A nanobody against an Imm-5-like protein from Erysipelothrix

One lysine on a target helix stands out at this site: the starting nanobody rests two hydrophobic side chains against it and hydrogen-bonds to it through the backbone of its CDR3 loop. The target is an Imm-5-like domain-containing protein from Erysipelothrix. Nothing here comes from a binding experiment; structures and outcomes alike are computed.

Target sequence: MTDTELLESLLKEAPKHIVVMWAGDCLEHALTLCRYKDVHASASLKATRDWVEGTMATDEARKRALKAHERARELTKTEHVYLLRASGHAAGTTQVKAHGIQCADYALKAVQVGKRSKRSIERKWQLDTLSNYLDKKTS

Starting nanobody: QLQLVESGGGLVQAGGSLRLSCTASGSFFLMGWFRQGPGKEREFVASIFLKHGTTYYVDSVKGRFTISRDNAKNTLYLQMNSLKSEDTAVYYCAALGGNPDDDSLHWGKGTRVTVSS

Predicted starting complex, target first:
Amino acid sequence: MTDTELLESLLKEAPKHIVVMWAGDCLEHALTLCRYKDVHASASLKATRDWVEGTMATDEARKRALKAHERARELTKTEHVYLLRASGHAAGTTQVKAHGIQCADYALKAVQVGKRSKRSIERKWQLDTLSNYLDKKTS
Amino acid sequence: QLQLVESGGGLVQAGGSLRLSCTASGSFFLMGWFRQGPGKEREFVASIFLKHGTTYYVDSVKGRFTISRDNAKNTLYLQMNSLKSEDTAVYYCAALGGNPDDDSLHWGKGTRVTVSS
């Protein structure tokens, strides 16, 4: 069993809204570390926040996910392709919770290929961030 | 280097209780329990984040099982109450190392729990 399989197990048991917010955090952290801005990444991140707040419908978040994946197909730098794939999967969590692990994996790949952080450090950051949501849930 | 040794498995009647232990060597970020029943895939049971003690459980064991840790003994526990026949499995202790360079999930060899009716 890998650390990815462990994270999947934790996400399976988490409420969907926690996974959506957490996926947005993974995306935002990677975008910050990579110092990358793209209108479709920003729109996907905003979709995670607005959907949880109840101000964006799932269908609109899905459209933003599709545009982020379309943008990824236009890009040539691998680091940026991974960030837009992470963006699409982040917004996609509003429809299907299983996109959360895909978002986290692409965010991790982006920071790794861009030499922004080590894989183990970023994965532990992602796990620690998830645990903070779980801790707040109990309070 | 990192070693996990489970103990406390055995035969118990339905409705009974059992406490599993996992003695560990080394520093960990996260520890947990998984189980594999006869002819089934391995499944998550419970986890604990060692920094702040947050616990997490699979729905089927919530309210019946309690994960805990004794830092002084570097030991992870799983208290299993109100046991059911479907809890019959080999239970594995698992841990993610605390060292920033350690990205491996480490496993014990397992301890067998059999719940009879």

Numbering runs sequentially along each chain, without an antibody scheme. The lysine is target Lys124, held by binder Phe29 and Leu96 and the backbone of Gly97, Asn99 and Asp102. Binder Phe49 covers target Leu127 and Ser131 nearby, while binder Phe44, Tyr56 and Leu105 lie along the target's N-terminal stretch. Each variant is made from, and compared with, the best design so far, the incumbent.

Gly97Ala in the binder lowers predicted affinity. The glycine backbone bonds to target Lys124, and with alanine the complex cannot be placed reliably. The loop may need a conformation or a tight clearance that a methyl group disturbs.

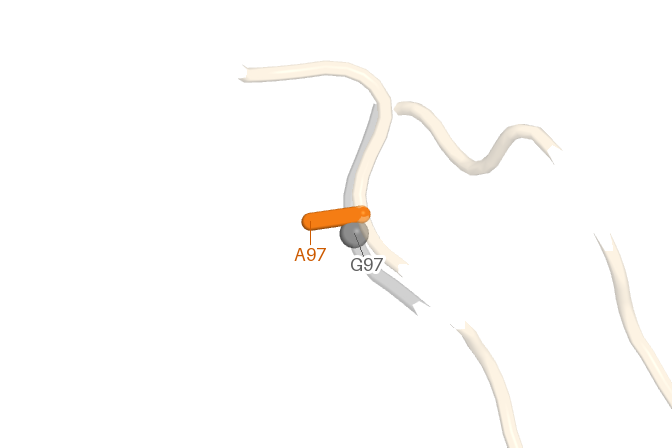
Gly97Ala, with the old side chain gray and the new one orange; target residues, blue in close-ups, are too distant to appear here. These views use one predicted model apiece and draw its polar contacts as dashes; only those that persist from model to model count as bonds in the text.

With Gly98Arg, predicted affinity is lower. This glycine only grazes target Lys124, and the variant has no dependable pose. A long cation beside a lysine is plausibly unwelcome, though lost loop flexibility could matter as well.

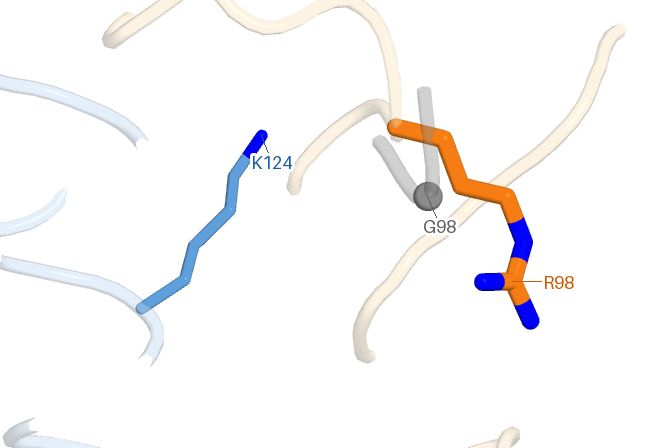
Gly98Arg beside target Lys124.

Leu30Ile gives higher predicted affinity and becomes the incumbent. Leucine touches target Leu6, whereas isoleucine reaches both Leu6 and Leu127, apparently fitting better between the two helices. Elsewhere, binder Lys51 gains a salt bridge to target Asp128, and binder Leu96 meets target Asp3.

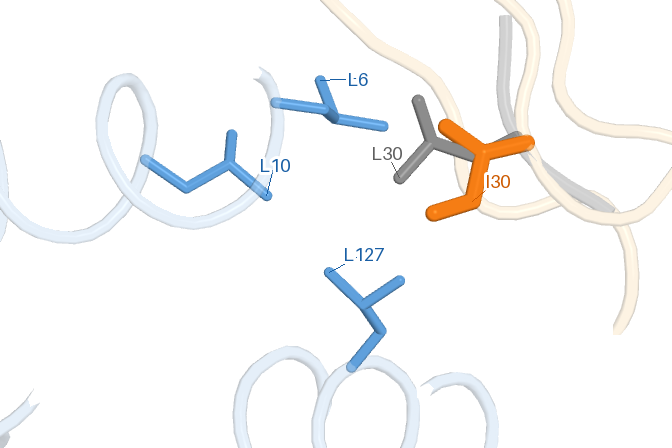
Leu30Ile with target Leu6, Leu10 and Leu127.

Phe49Leu makes predicted affinity much lower. In the incumbent the ring spans target Leu10, Leu127 and Ser131; with leucine, no convincing complex emerges. Hydrophobicity alone seems insufficient for a patch this broad.

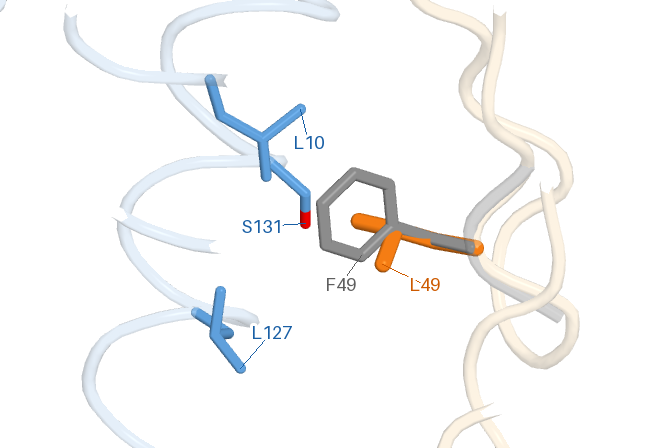
Phe49Leu, overlaid on the earlier pose, with target Leu10, Leu127 and Ser131.

For Ser104Glu, predicted affinity is higher, and the replacement is kept. Serine has no consistent partner, and glutamate only brushes target Met1 and Thr2, so the benefit is probably indirect. Binder Leu105 gains a main-chain hydrogen bond with target Met1, and binder Asp103 escapes the like charge of target Asp3. It also leaves target Ser120, and binder Gly97 gives up its bond to target Lys124, which thus appears dispensable.

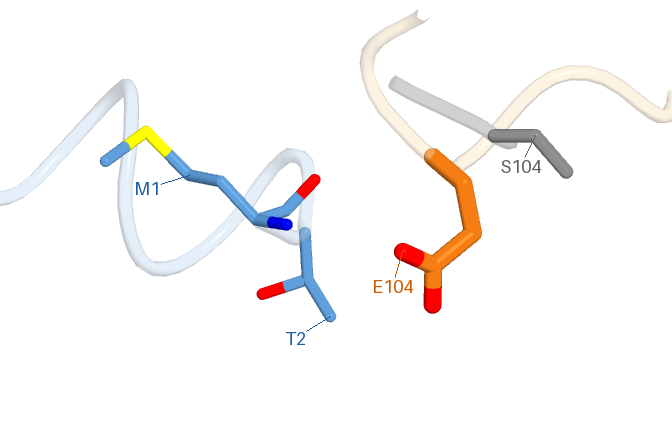
Ser104Glu near target Met1 and Thr2.

His52Asn with Asp103Ser leaves predicted affinity about the same, and the incumbent stays. Histidine hardly reaches target Asp128, while asparagine hydrogen-bonds to target Ser131 and Asn132. Serine at 103 keeps the main-chain bond to target Asp3 but loses the salt bridge to target Arg119. Gain and loss may cancel, or both may be small.

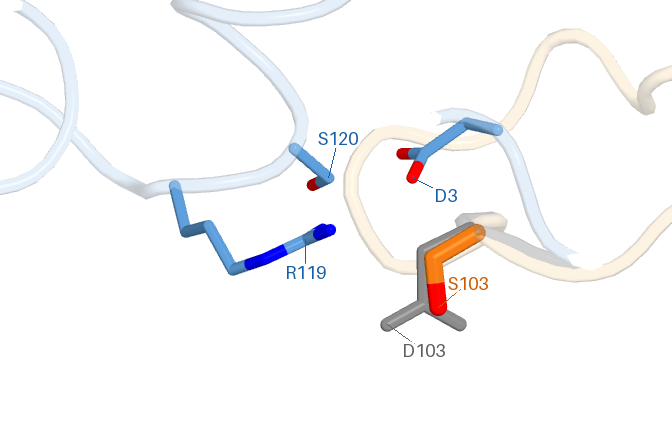
Asp103Ser with target Asp3, Arg119 and Ser120.

Pro100Ala lowers predicted affinity. Alanine preserves both the backbone bond to target Ser120 and the packing against Ile121. However, binder Asp101 loses its salt bridge to target Lys118, and binder Lys62 comes close to target Lys137. Proline's rigid ring may help position the loop.

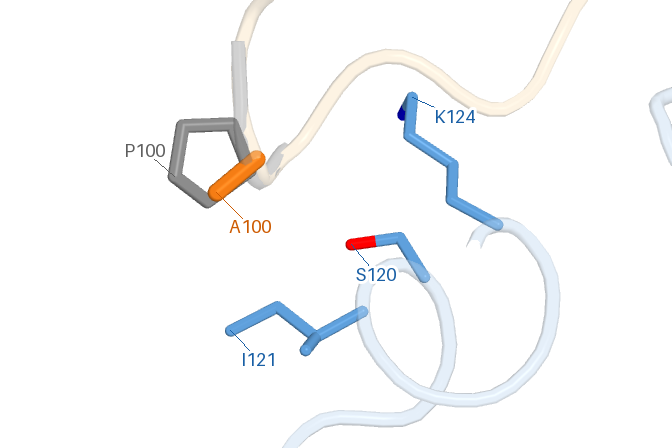
Pro100Ala with target Ser120, Ile121 and Lys124.

With Lys51Tyr, predicted affinity is far lower. Lysine makes only marginal contact with target Asp128 in this incumbent, and the tyrosine variant cannot be docked with confidence. A bulky neutral ring may suit this acidic spot poorly, but so light a contact hardly explains the loss.

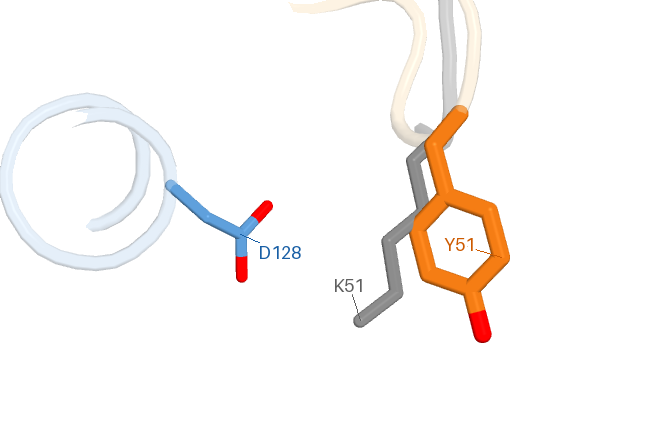
Lys51Tyr, superimposed on the earlier pose, beside target Asp128.

Thr55Lys and Asp103Thr together leave predicted affinity essentially unchanged, and neither is kept. Binder position 55 goes from skimming target Asp135 and Thr138 to having no stable partner. Threonine at 103 retains the main-chain bond to target Asp3. The salt bridges to target Arg119 and Lys118 both disappear, suggesting that neither is indispensable.

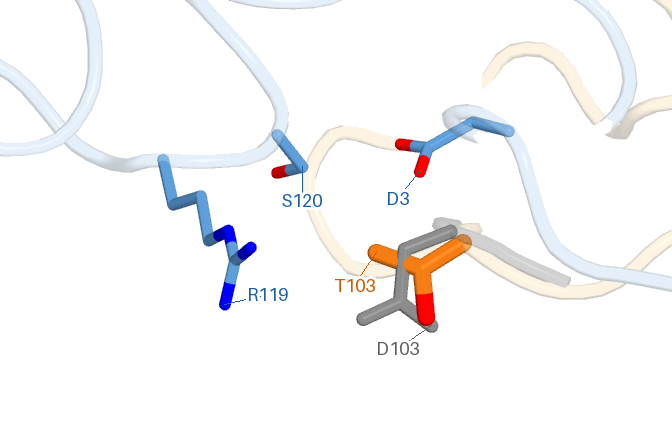
Asp103Thr among target Asp3, Arg119 and Ser120.

Lys51Arg gives much lower predicted affinity. The positive charge is preserved, yet lysine's faint contact with target Asp128 gives way to an unreliable pose. Charge alone is evidently not enough, and the contacts offer no further explanation.

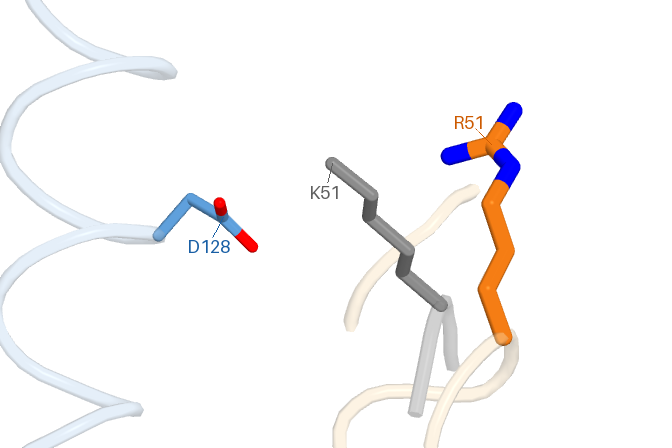
Lys51Arg, laid over the earlier pose, beside target Asp128.

For His52Gln with Thr54Gln, predicted affinity is far lower. In the incumbent, the histidine grazes target Asp128 and the threonine sits against target Ser131 and Lys136. The variant has no trustworthy placement. Two long, flexible amides may fit this loop badly, but their effects cannot be separated.

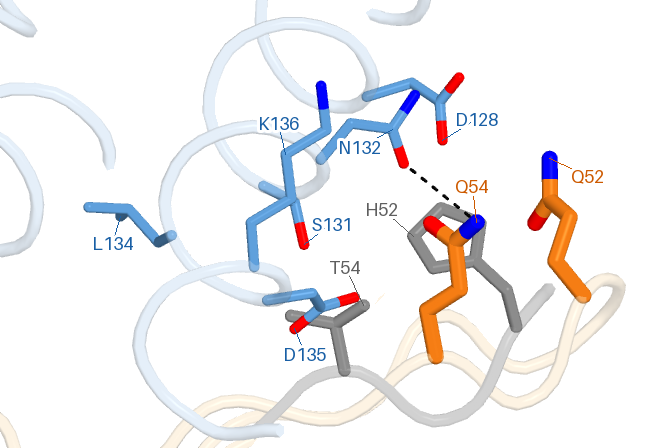
His52Gln and Thr54Gln with target Asp128, Ser131, Asn132, Leu134, Asp135 and Lys136.

Asp101Tyr lowers predicted affinity. The salt bridge to target Lys118 becomes simple packing against that lysine. A carboxylate appears to be the better partner for this positively charged loop residue.

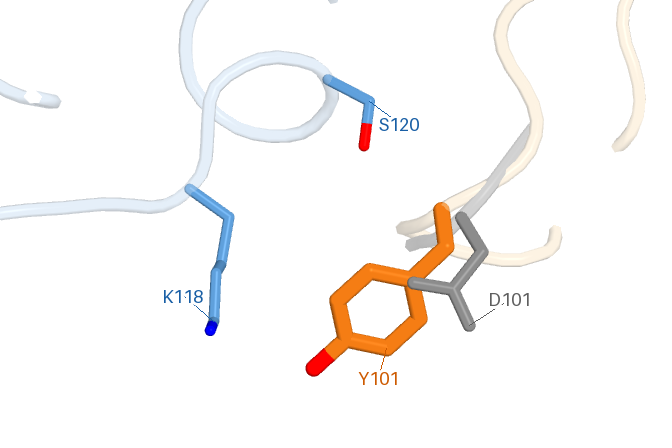
Asp101Tyr with target Lys118 and Ser120.

Lys51Arg with Thr54Val makes predicted affinity much higher, and both pass into the incumbent. Where lysine scarcely reached, arginine lies against target Asp128, forms a salt bridge with it and hydrogen-bonds to Asn132. Position 54 shifts from target Ser131 and Lys136 to Leu134, a natural partner for valine. Binder Asp103 loses its bridge to target Arg119. Since arginine alone was strongly unfavorable, valine may seat the loop so that the guanidinium can engage, although valine's effect by itself is untested.

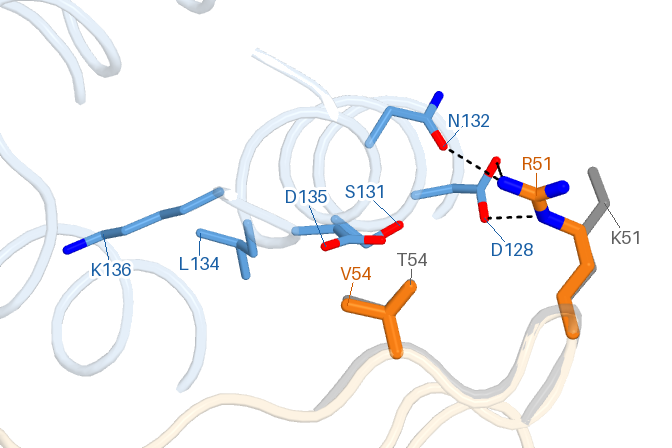
Lys51Arg and Thr54Val with target Asp128, Ser131, Asn132, Leu134, Asp135 and Lys136.

With Val54Ala and Asn99Asp, predicted affinity is much lower. Alanine touches target Asp135 instead of Leu134, and binder Arg51 stops packing against target Asp128. Position 99 keeps its backbone bond to target Lys124. Restored links from binder Gly97 to that lysine and from binder Asp103 to target Arg119 do not compensate. This fits a coupling between positions 51 and 54, though the new charge at 99 may contribute.

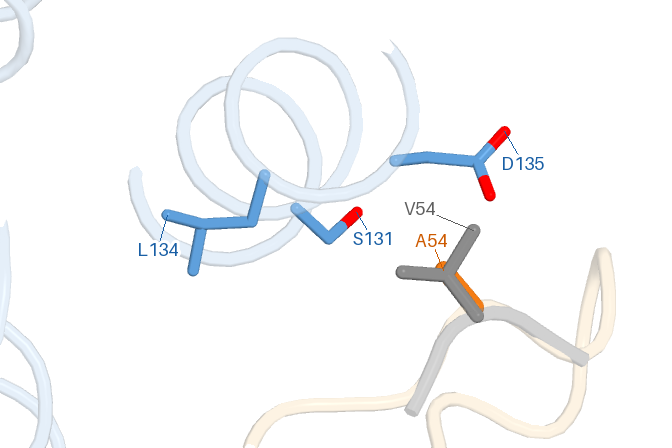
Val54Ala with target Ser131, Leu134 and Asp135.

Phe29Tyr with Asp103Thr yields far lower predicted affinity. Phenylalanine covers target Lys124, Leu127 and Asp128; tyrosine keeps only Lys124, adding a hydrogen bond to its backbone. Threonine holds the main-chain bond to target Asp3 and touches Ser120. Binder Arg51 loses its packing on target Asp128 and its bond to Asn132. Either replacement could be responsible.

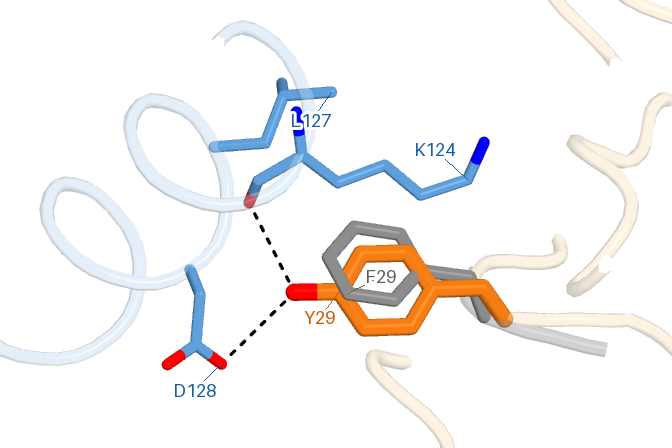
Phe29Tyr with target Lys124, Leu127 and Asp128.

Phe29His sharply lowers predicted affinity. The phenyl ring's contacts with target Lys124, Leu127 and Asp128 give way to an uncertain pose. A smaller, more polar ring is probably a poor match for the leucine and the lysine's aliphatic stem.

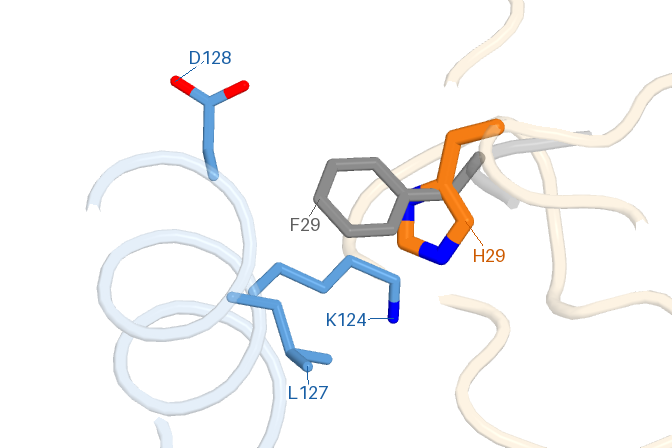
Phe29His, overlaid on the earlier pose, with target Lys124, Leu127 and Asp128.

For His52Thr, predicted affinity is lower. In this incumbent the histidine hydrogen-bonds to target Ser131, which threonine scarcely touches, perhaps because it is too short. Binder Arg51 also loses its bond to target Asn132, although binder Gly97 regains its bond to target Lys124.

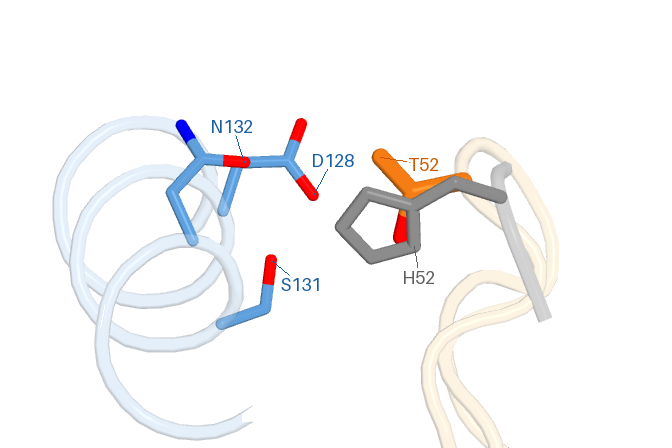
His52Thr with target Asp128, Ser131 and Asn132.

Asp103Thr on its own gives much lower predicted affinity. The main-chain bond to target Asp3 survives, and the only contact lost is between binder Phe29 and target Asp128, which hardly explains so large a drop. The replacement was tolerated alongside Thr55Lys in an earlier incumbent, so its cost seems to depend on context. It could also account for the loss seen when it accompanied Phe29Tyr.

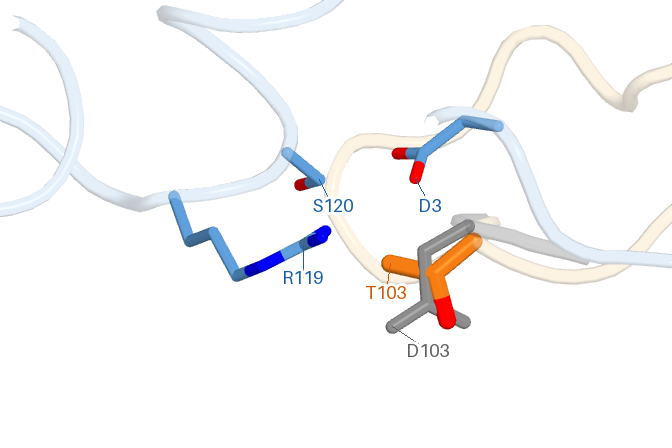
Asp103Thr with target Asp3, Arg119 and Ser120.

The best design carries Leu30Ile, Lys51Arg, Thr54Val and Ser104Glu. Its predicted affinity is much higher than that of the starting nanobody, and its interface is modelled with confidence.

Final nanobody: QLQLVESGGGLVQAGGSLRLSCTASGSFFIMGWFRQGPGKEREFVASIFLRHGVTYYVDSVKGRFTISRDNAKNTLYLQMNSLKSEDTAVYYCAALGGNPDDDELHWGKGTRVTVSS

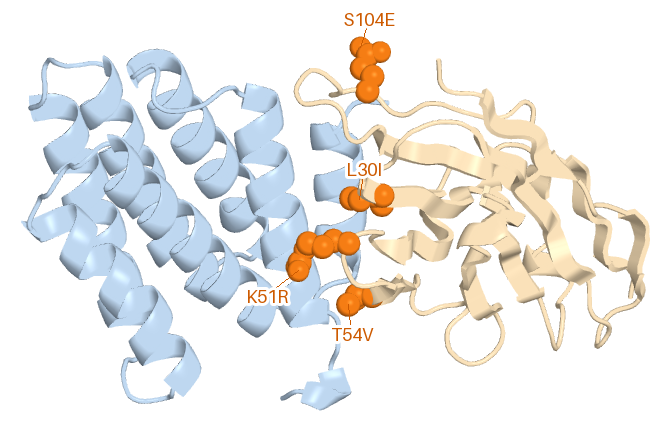
The whole final complex, with the target pale blue, the binder pale orange and the side chains that differ from the start as orange spheres.

Against this target, the predictions favor a hydrophobic center: phenylalanines at binder positions 29 and 49 and isoleucine at 30, all gathered on target Leu127. Beside it they favor arginine at 51 together with valine at 54, the first engaging target Asp128 and Asn132 and the second Leu134. Position 52 seems to want a side chain that can hydrogen-bond to target Ser131. Binder Phe34, Phe44, Tyr56, Leu105 and Trp107 cover the target's N-terminal stretch, though no variant tests them.

In CDR3, the predictions favor preserving the loop that offers its backbone to target Lys124, with glycines at 97 and 98, proline at 100, aspartates at 101 and 103, and glutamate at 104. They argue against shrinking the central aromatic rings, adding side chains at those glycines, and putting tyrosine or arginine at 51 while 54 remains threonine.